Nanobody variants against a helical face of ZapA

A glutamate with a phenylalanine, a leucine and an alanine on the helical turns before it marks the spot where nonpolar surface gives way to an acidic stretch. It belongs to the target, the cell division protein ZapA from Cyclobacteriaceae, and the binder is a nanobody (VHH). Nothing here is measured in a lab: the structures and the effect of each mutation are all computed predictions.

Target sequence: MDVFEILAELERREEQIEIKLKKILEANLNPFPGERIQKAKLLLKLIYEFKKHIQADEFIQAGMKLRDLEIEGLMILVEKSPSLK

Starting nanobody: EVQLVESGGGLVQPGGSLRLSCAASGFTFKFNAMSWVRQAPGKGLEWIGRITVDGRTFYNPSLKSLVTISRDNSKNTLYLQMNSLRAEDTATYYCARVIMASITNPLDGMGYWGQGTTVTVSS

Predicted starting complex, target first:
């Protein structure tokens, strides 16, 4: 799985997480769902840091953030990737 | 050095069409989501839309029918097609790199900005 495919998938996951986080916060749930909110914010932070490293051409550090994401339960799998130009 | 250079602005009559370009250099264009924003004279920033690394597009609902964003990764260029232009579309148009794909706060996720190209819609 190459960098382009990882970025594209992480963009989709980031969007999904942000939509869910906004809905949870707007619902004003009782009891407050702190663990779910904290997990969502952690995942968004790790995705942000991954992207920052890619933008700075720091691919080893980006790979470490991808491993952190997988440890937190966000798995990225692309089994049939098109050739990228 | 990161550079984003917008072009294609100018004077256009109401009802006309215009295509803006944003030439990118100094970074790996295909690894970056990109965005268009505009600022009318004396007004705040208005987000136009975003395009992902793989070509999915998201638009400001109020502009969705009037604009199309595209990219050509082989030319490191971002495009904005605008149609049925009105006087209120008079603005400076900017392209920007997107760091965070924020659907709820689109302006918050943008990083480096170009210098802009000015579009004036006047009869």
């Amino acid at each position: 799985m190459d960098v382009f495919e990882i970025l594209a998938e992480l963009e989709r996951r980031e969007e999904q997480i942000e939509i869910k986080l906004k809905k949870i916060l707007e619902a004003n749930l009782n009891p407050f769902p702190g663990e779910r909110i904290q997990k969502a914010k952690l995942l968004l932070k790790l995705i942000y840091e991954f992207k920052k490293h890619i933008q700075a051409d720091e691919f080893i550090q980006a790979g470490m953030k991808l491993r952190d994401l997988e440890i937190e339960g966000l798995m990225i799998l692309v089994e049939k990737s098109p050739s990228l130009k | 050095e990161v550079q984003l250079v917008e072009s294609g602005g100018g004077l256009v009559q109401p009802g006309g069409s215009l295509r803006l370009s944003c030439a990118a250099s100094g970074f790996t264009f295909k690894f970056n989501a990109m965005s268009w924003v505009r600022q009318a004279p004396g007004k705040g920033l208005e987000w136009i839309g975003r395009i992902t690394v793989d070509g999915r597009t998201f638009y400001n609902p109020s502009l969705k029918s009037l604009v199309t964003i595209s990219r050509d990764n082989s030319k490191n260029t971002l495009y904005l097609q605008m149609n049925s232009l009105r006087a209120e579309d008079t603005a400076t148009y900017y392209c920007a790199r997107v760091i965070m794909a924020s659907i709820t706060n689109p302006l918050d996720g943008m990083g480096y900005w170009g210098q802009g190209t000015t579009v004036t819609v006047s009869s």

That glutamate is the target's E11, and the acidic stretch continues through E14, E15 and E18. Another helical segment of the target contributes Y48, K51, K52 and Q55. Each variant below is a single mutation of the current lead, the best nanobody so far, and is compared with it.

With V53W in CDR2, the binder is predicted to bind far more weakly than the starting design. The valine lies against the target's F4, L7, A8 and E11, and its backbone hydrogen-bonds to E11. With tryptophan there, the nanobody cannot be placed reliably on the target, which suggests that the large ring does not fit. The valine stays.

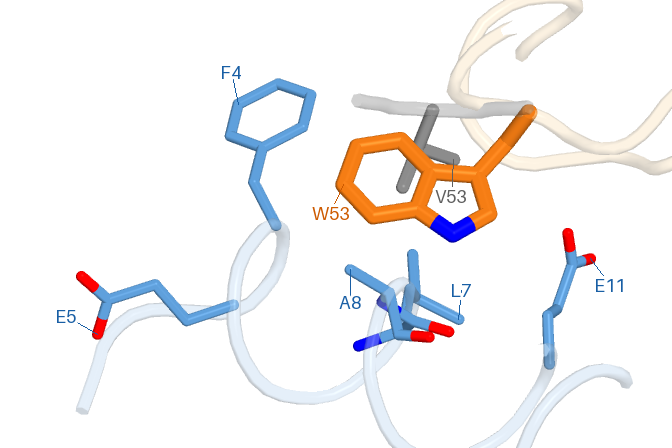
V53W, with the old side chain in gray, the new one in orange, and target residues F4, E5, L7, A8 and E11 in blue. Dashes in these pictures mark polar contacts in a single prediction; the text goes by what most predictions agree on, which may be fewer bonds.

T52Y, one position earlier, is predicted to be an affinity-reducing change. Tyrosine touches the target's E11 as threonine does, but the binder's R50 loses its salt bridge to target E15, F58 leaves that same glutamate, and D54 leaves target F4. The ring probably crowds its neighbours, and it is not kept.

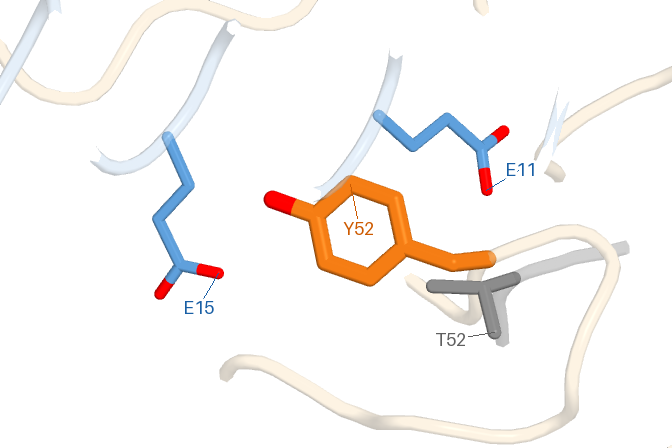
T52Y beside the target's E11 and E15.

Carrying A33S in CDR1, the modelled complex appears about as stable as the current lead. Alanine and serine both only graze the target's E11, so the added hydroxyl seems to find little to do. The starting design remains the lead.

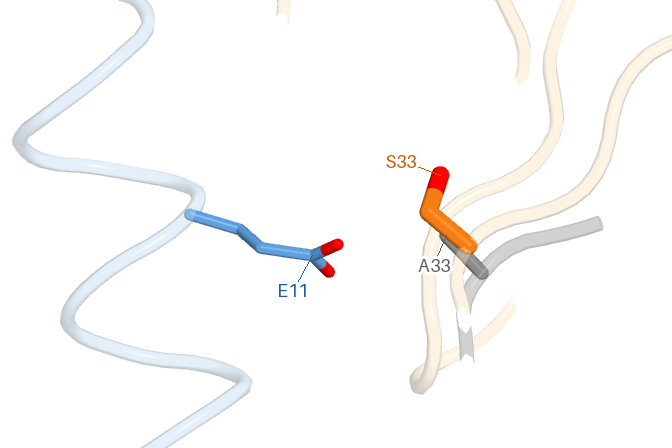
A33S near the target's E11.

Where F31Y is made in CDR1, predicted affinity climbs. Both rings rest on the target's nonpolar patch of V3, F4, L7, I54 and F59, and the only new contact is elsewhere, between binder M100 and target E14. Tyrosine preserves the aromatic packing, but the contacts do not show why its hydroxyl helps. F31Y is carried forward.

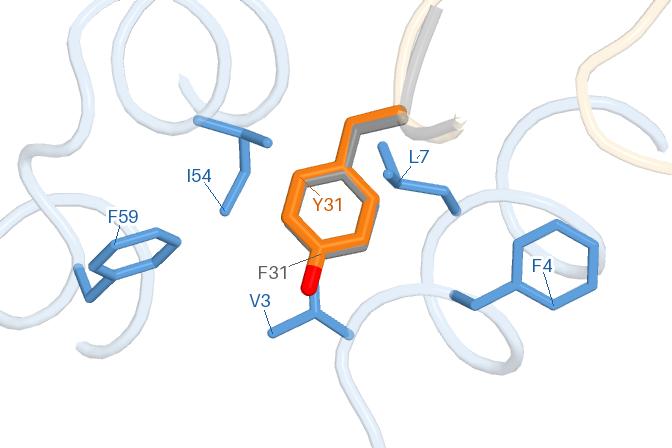
F31Y with the target's V3, F4, L7, I54 and F59.

If G111D is applied in CDR3, binding is expected to go up sharply. The glycine has no lasting contact with the target, whereas aspartate just reaches the target's K52 and Q55. Binder I99 also gains packing against target K51, and binder T104 against target K22. A negative charge near the lysines may be favourable, and replacing a flexible glycine may steady the loop. The lead now carries F31Y and G111D.

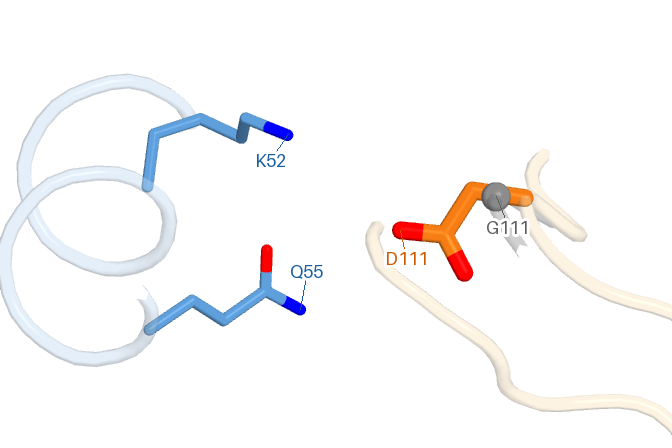
G111D near the target's K52 and Q55.

With I99D in CDR3, the binder is predicted to bind far more weakly than the current lead. Isoleucine lies along the target's Y48, K51 and K52, with a backbone hydrogen bond to K51. Aspartate trades all of this for a salt bridge to K52, and the neighbouring binder M100 loses contact with target E14, L44 and I47. Lysines have long hydrocarbon stems, and covering these and the tyrosine ring seems worth more here than pairing a charge. Isoleucine is retained.

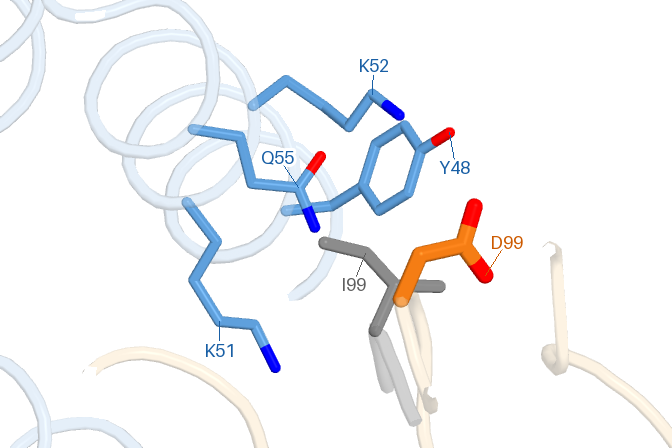
I99D with the target's Y48, K51, K52 and Q55.

The CDR2 mutation T52R is, by prediction, a strongly affinity-reducing change. Arginine keeps the contact with target E11 and adds a salt bridge to E15, but binder D54 comes away from target F4 and A8, and binder M100 from target I47. As with tyrosine, a large side chain here appears to disturb its surroundings, and the new charge pair does not compensate. Threonine stays.

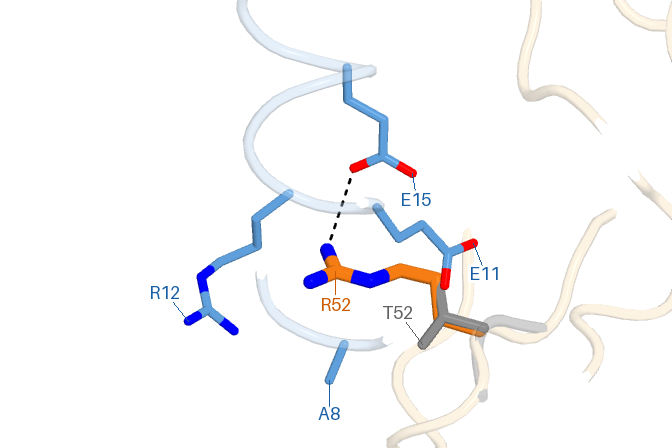
T52R with the target's A8, E11, R12 and E15.

Carrying R97L at the base of CDR3, the computed complex appears much less stable than the current lead. Either residue only brushes the target's Q55, yet with leucine the hydrogen bond from binder N32 to Q55 disappears, as does the contact of binder T104 with target K22. The arginine may help hold the loops in position, since its direct contact is too light to explain the loss. The mutation is dropped.

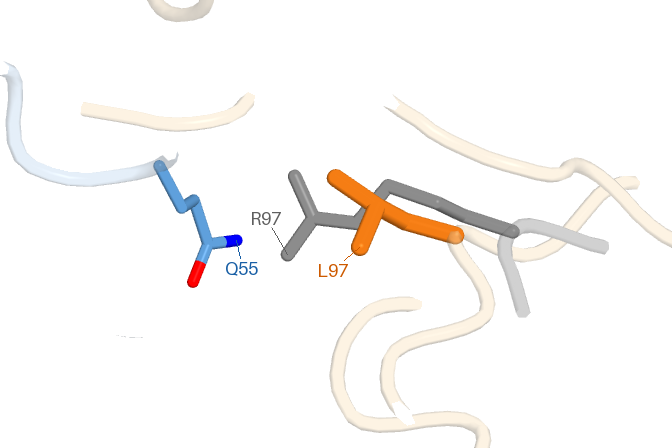
R97L near the target's Q55.

Where D54K is made in CDR2, predicted affinity falls steeply. Both side chains sit against the target's F4 and A8, but lysine exchanges the salt bridge to target R12 for one to E5, and binder V53 loses contact with target L7. Aspartate is favoured even though it lies close to the like-charged E11, perhaps because pairing with R12 keeps the loop seated. The lead is unchanged.

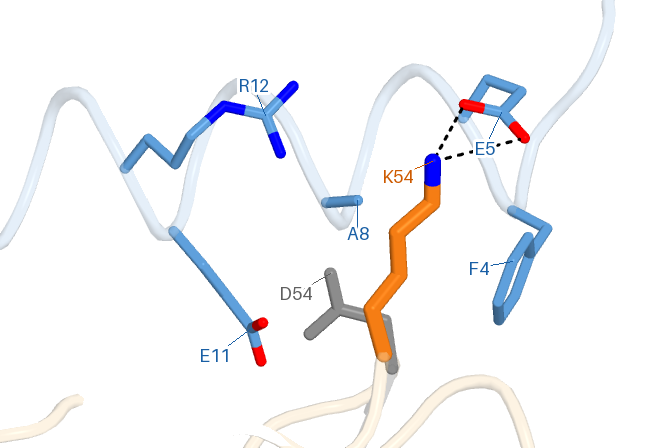
D54K with the target's F4, E5, A8, E11 and R12.

If V53F is applied to the current lead, binding is expected to go far down. The valine's fit against target F4, L7, A8 and E11 gives way to a complex with no dependable arrangement. Phenylalanine is nonpolar too, so size or shape is the likelier problem, and it is not adopted.

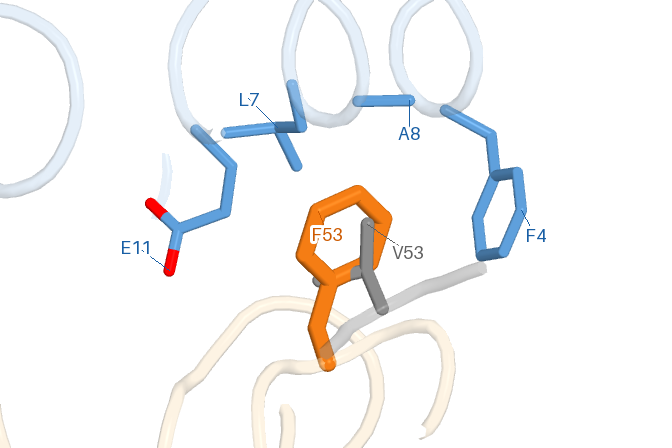
V53F with the target's F4, L7, A8 and E11.

With V53Y, the binder is predicted to bind far more weakly than the current lead. Again no trustworthy placement emerges, so there are no new contacts to interpret. Tryptophan, phenylalanine and tyrosine together suggest a space against the helix that accepts valine but is too tight for an aromatic ring. The lead keeps V53.

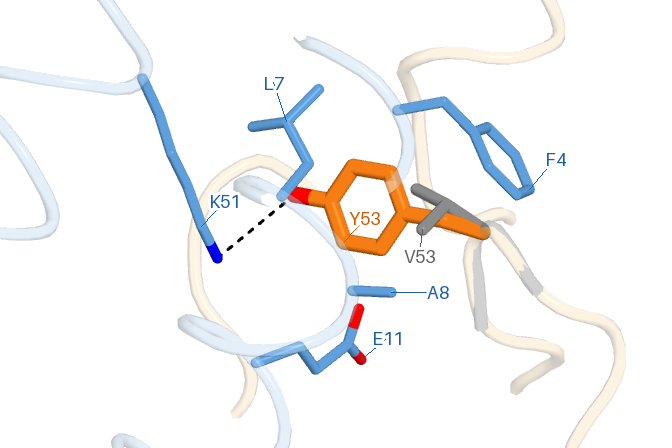
V53Y with the target's F4, L7, A8, E11 and K51.

I103F in CDR3 is predicted to be a roughly affinity-neutral change. Isoleucine touches the target's E18 and I19, while phenylalanine touches E15 and I19, and binder T104 loses its contact with target K22. Either nonpolar side chain seems able to cover I19. The lead keeps isoleucine.

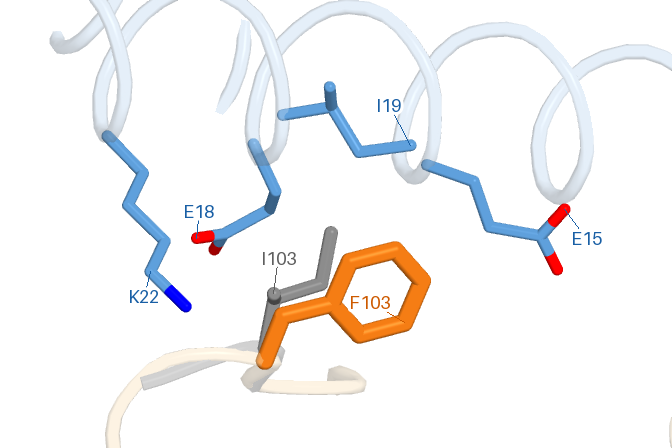
I103F with the target's E15, E18, I19 and K22.

Carrying M100R in CDR3, the modelled complex appears about as stable as the current lead. Methionine nestles among the target's E14, L44, I47, Y48 and K51, whereas arginine forms a salt bridge to E18. Binder R50 gains a salt bridge to target E11 and binder A101 packs against E14, while binder V53 and D54 ease away from E11. The gains plausibly balance the lost packing, and methionine stays.

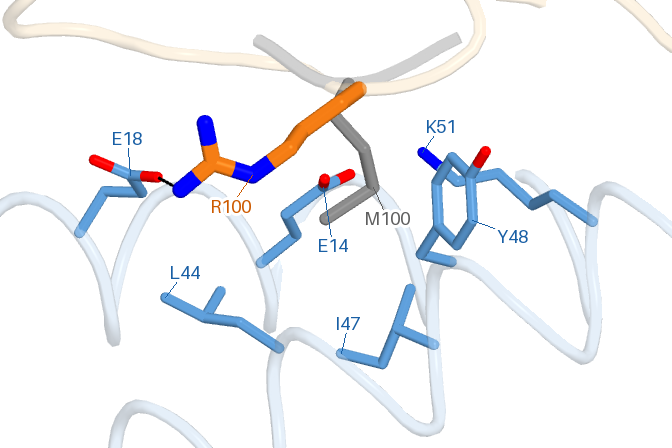
M100R with the target's E14, E18, L44, I47, Y48 and K51.

Where T104G is made in CDR3, predicted affinity climbs. Threonine leans on the target's K22 and glycine makes no persistent contact, but the backbone of binder S102 gains a hydrogen bond to target E18. Glycine allows backbone angles that threonine resists, which may let the loop settle against the helix. T104G joins F31Y and G111D in the lead.

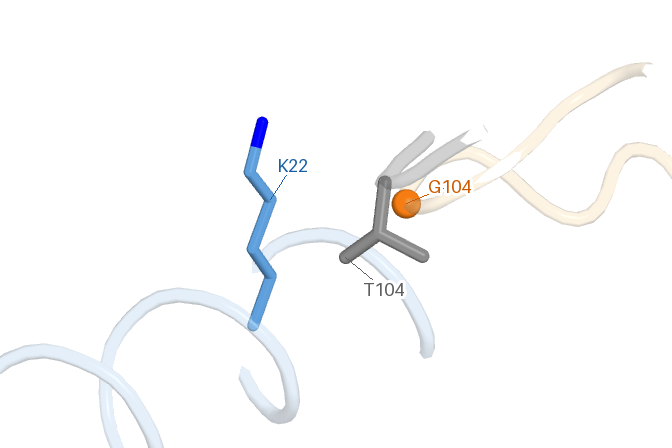
T104G near the target's K22.

If R50L is applied in CDR2, binding is expected to go down sharply. Arginine forms a salt bridge with the target's E15, while leucine finds no steady partner. The nanobody shifts on the target, its R97 losing a hydrogen bond to Q55 and its M100 losing contact with E14 and I47. The charge pair probably helps orient the whole binder, and R50 is kept.

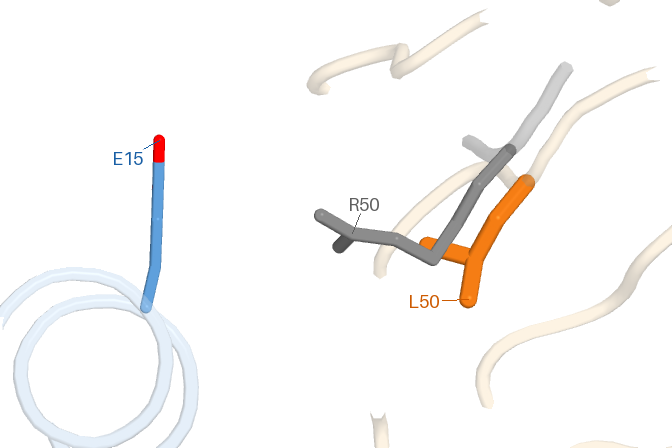
R50L near the target's E15.

With I103G in CDR3, the binder is predicted to bind more weakly than the current lead. Glycine keeps the backbone hydrogen bond to target E18 but gives up the packing against E15, E18 and I19. The hydrogen bonds from binder S102 to E18 and binder R97 to Q55 also go, along with the contact of binder M100 with I47. Since phenylalanine is tolerated, this position seems to need nonpolar bulk more than one exact shape. Isoleucine stays.

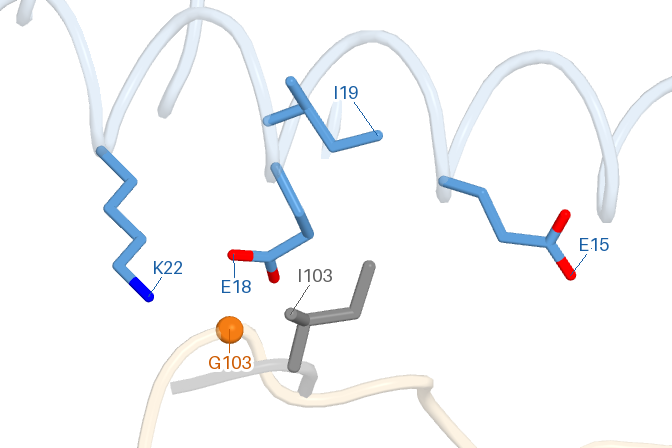
I103G with the target's E15, E18, I19 and K22.

The best design overall carries F31Y, T104G and G111D. It is predicted to bind far better than the starting nanobody, and its interface is modelled with confidence.

Final nanobody: EVQLVESGGGLVQPGGSLRLSCAASGFTFKYNAMSWVRQAPGKGLEWIGRITVDGRTFYNPSLKSLVTISRDNSKNTLYLQMNSLRAEDTATYYCARVIMASIGNPLDGMDYWGQGTTVTVSS

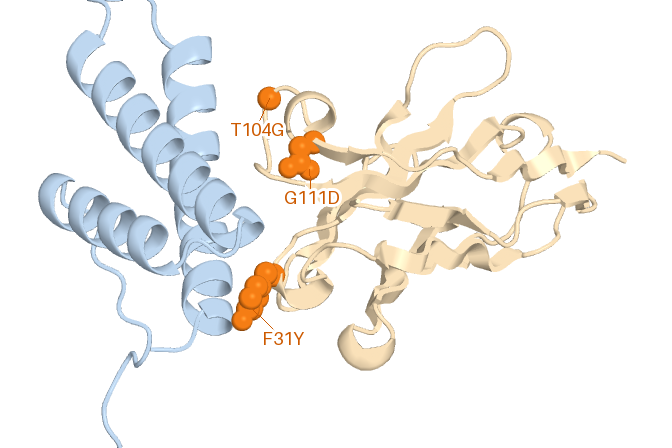
The whole final complex, with the target in pale blue, the binder in pale orange, and the changes F31Y, T104G and G111D as orange spheres.

On this target, the predictions favour a binder that covers the nonpolar patch around F4 and L7 with an aromatic ring at position 31, tyrosine ahead of phenylalanine, and a compact valine at 53, next to a small threonine at 52. Around these they favour matched charges, with binder R50 paired to target E15 and binder D54 to target R12. Binder R56 also pairs with E15, though no variant tests it.

In CDR3 the predictions favour isoleucine at 99 against target Y48 and K51, a sizeable nonpolar residue at 103 over target I19, and glycine at 104. Binder R97 and D111 are also preferred, and in the final model both join N32 in hydrogen-bonding to target Q55. Position 100 accepts methionine or arginine, much as position 33 in CDR1 accepts alanine or serine. The changes to avoid are bulky side chains at 52 or 53, charge reversal at 54, leucine in place of R50 or R97, stripping the side chain from 103, and trading the packing at 99 for a salt bridge.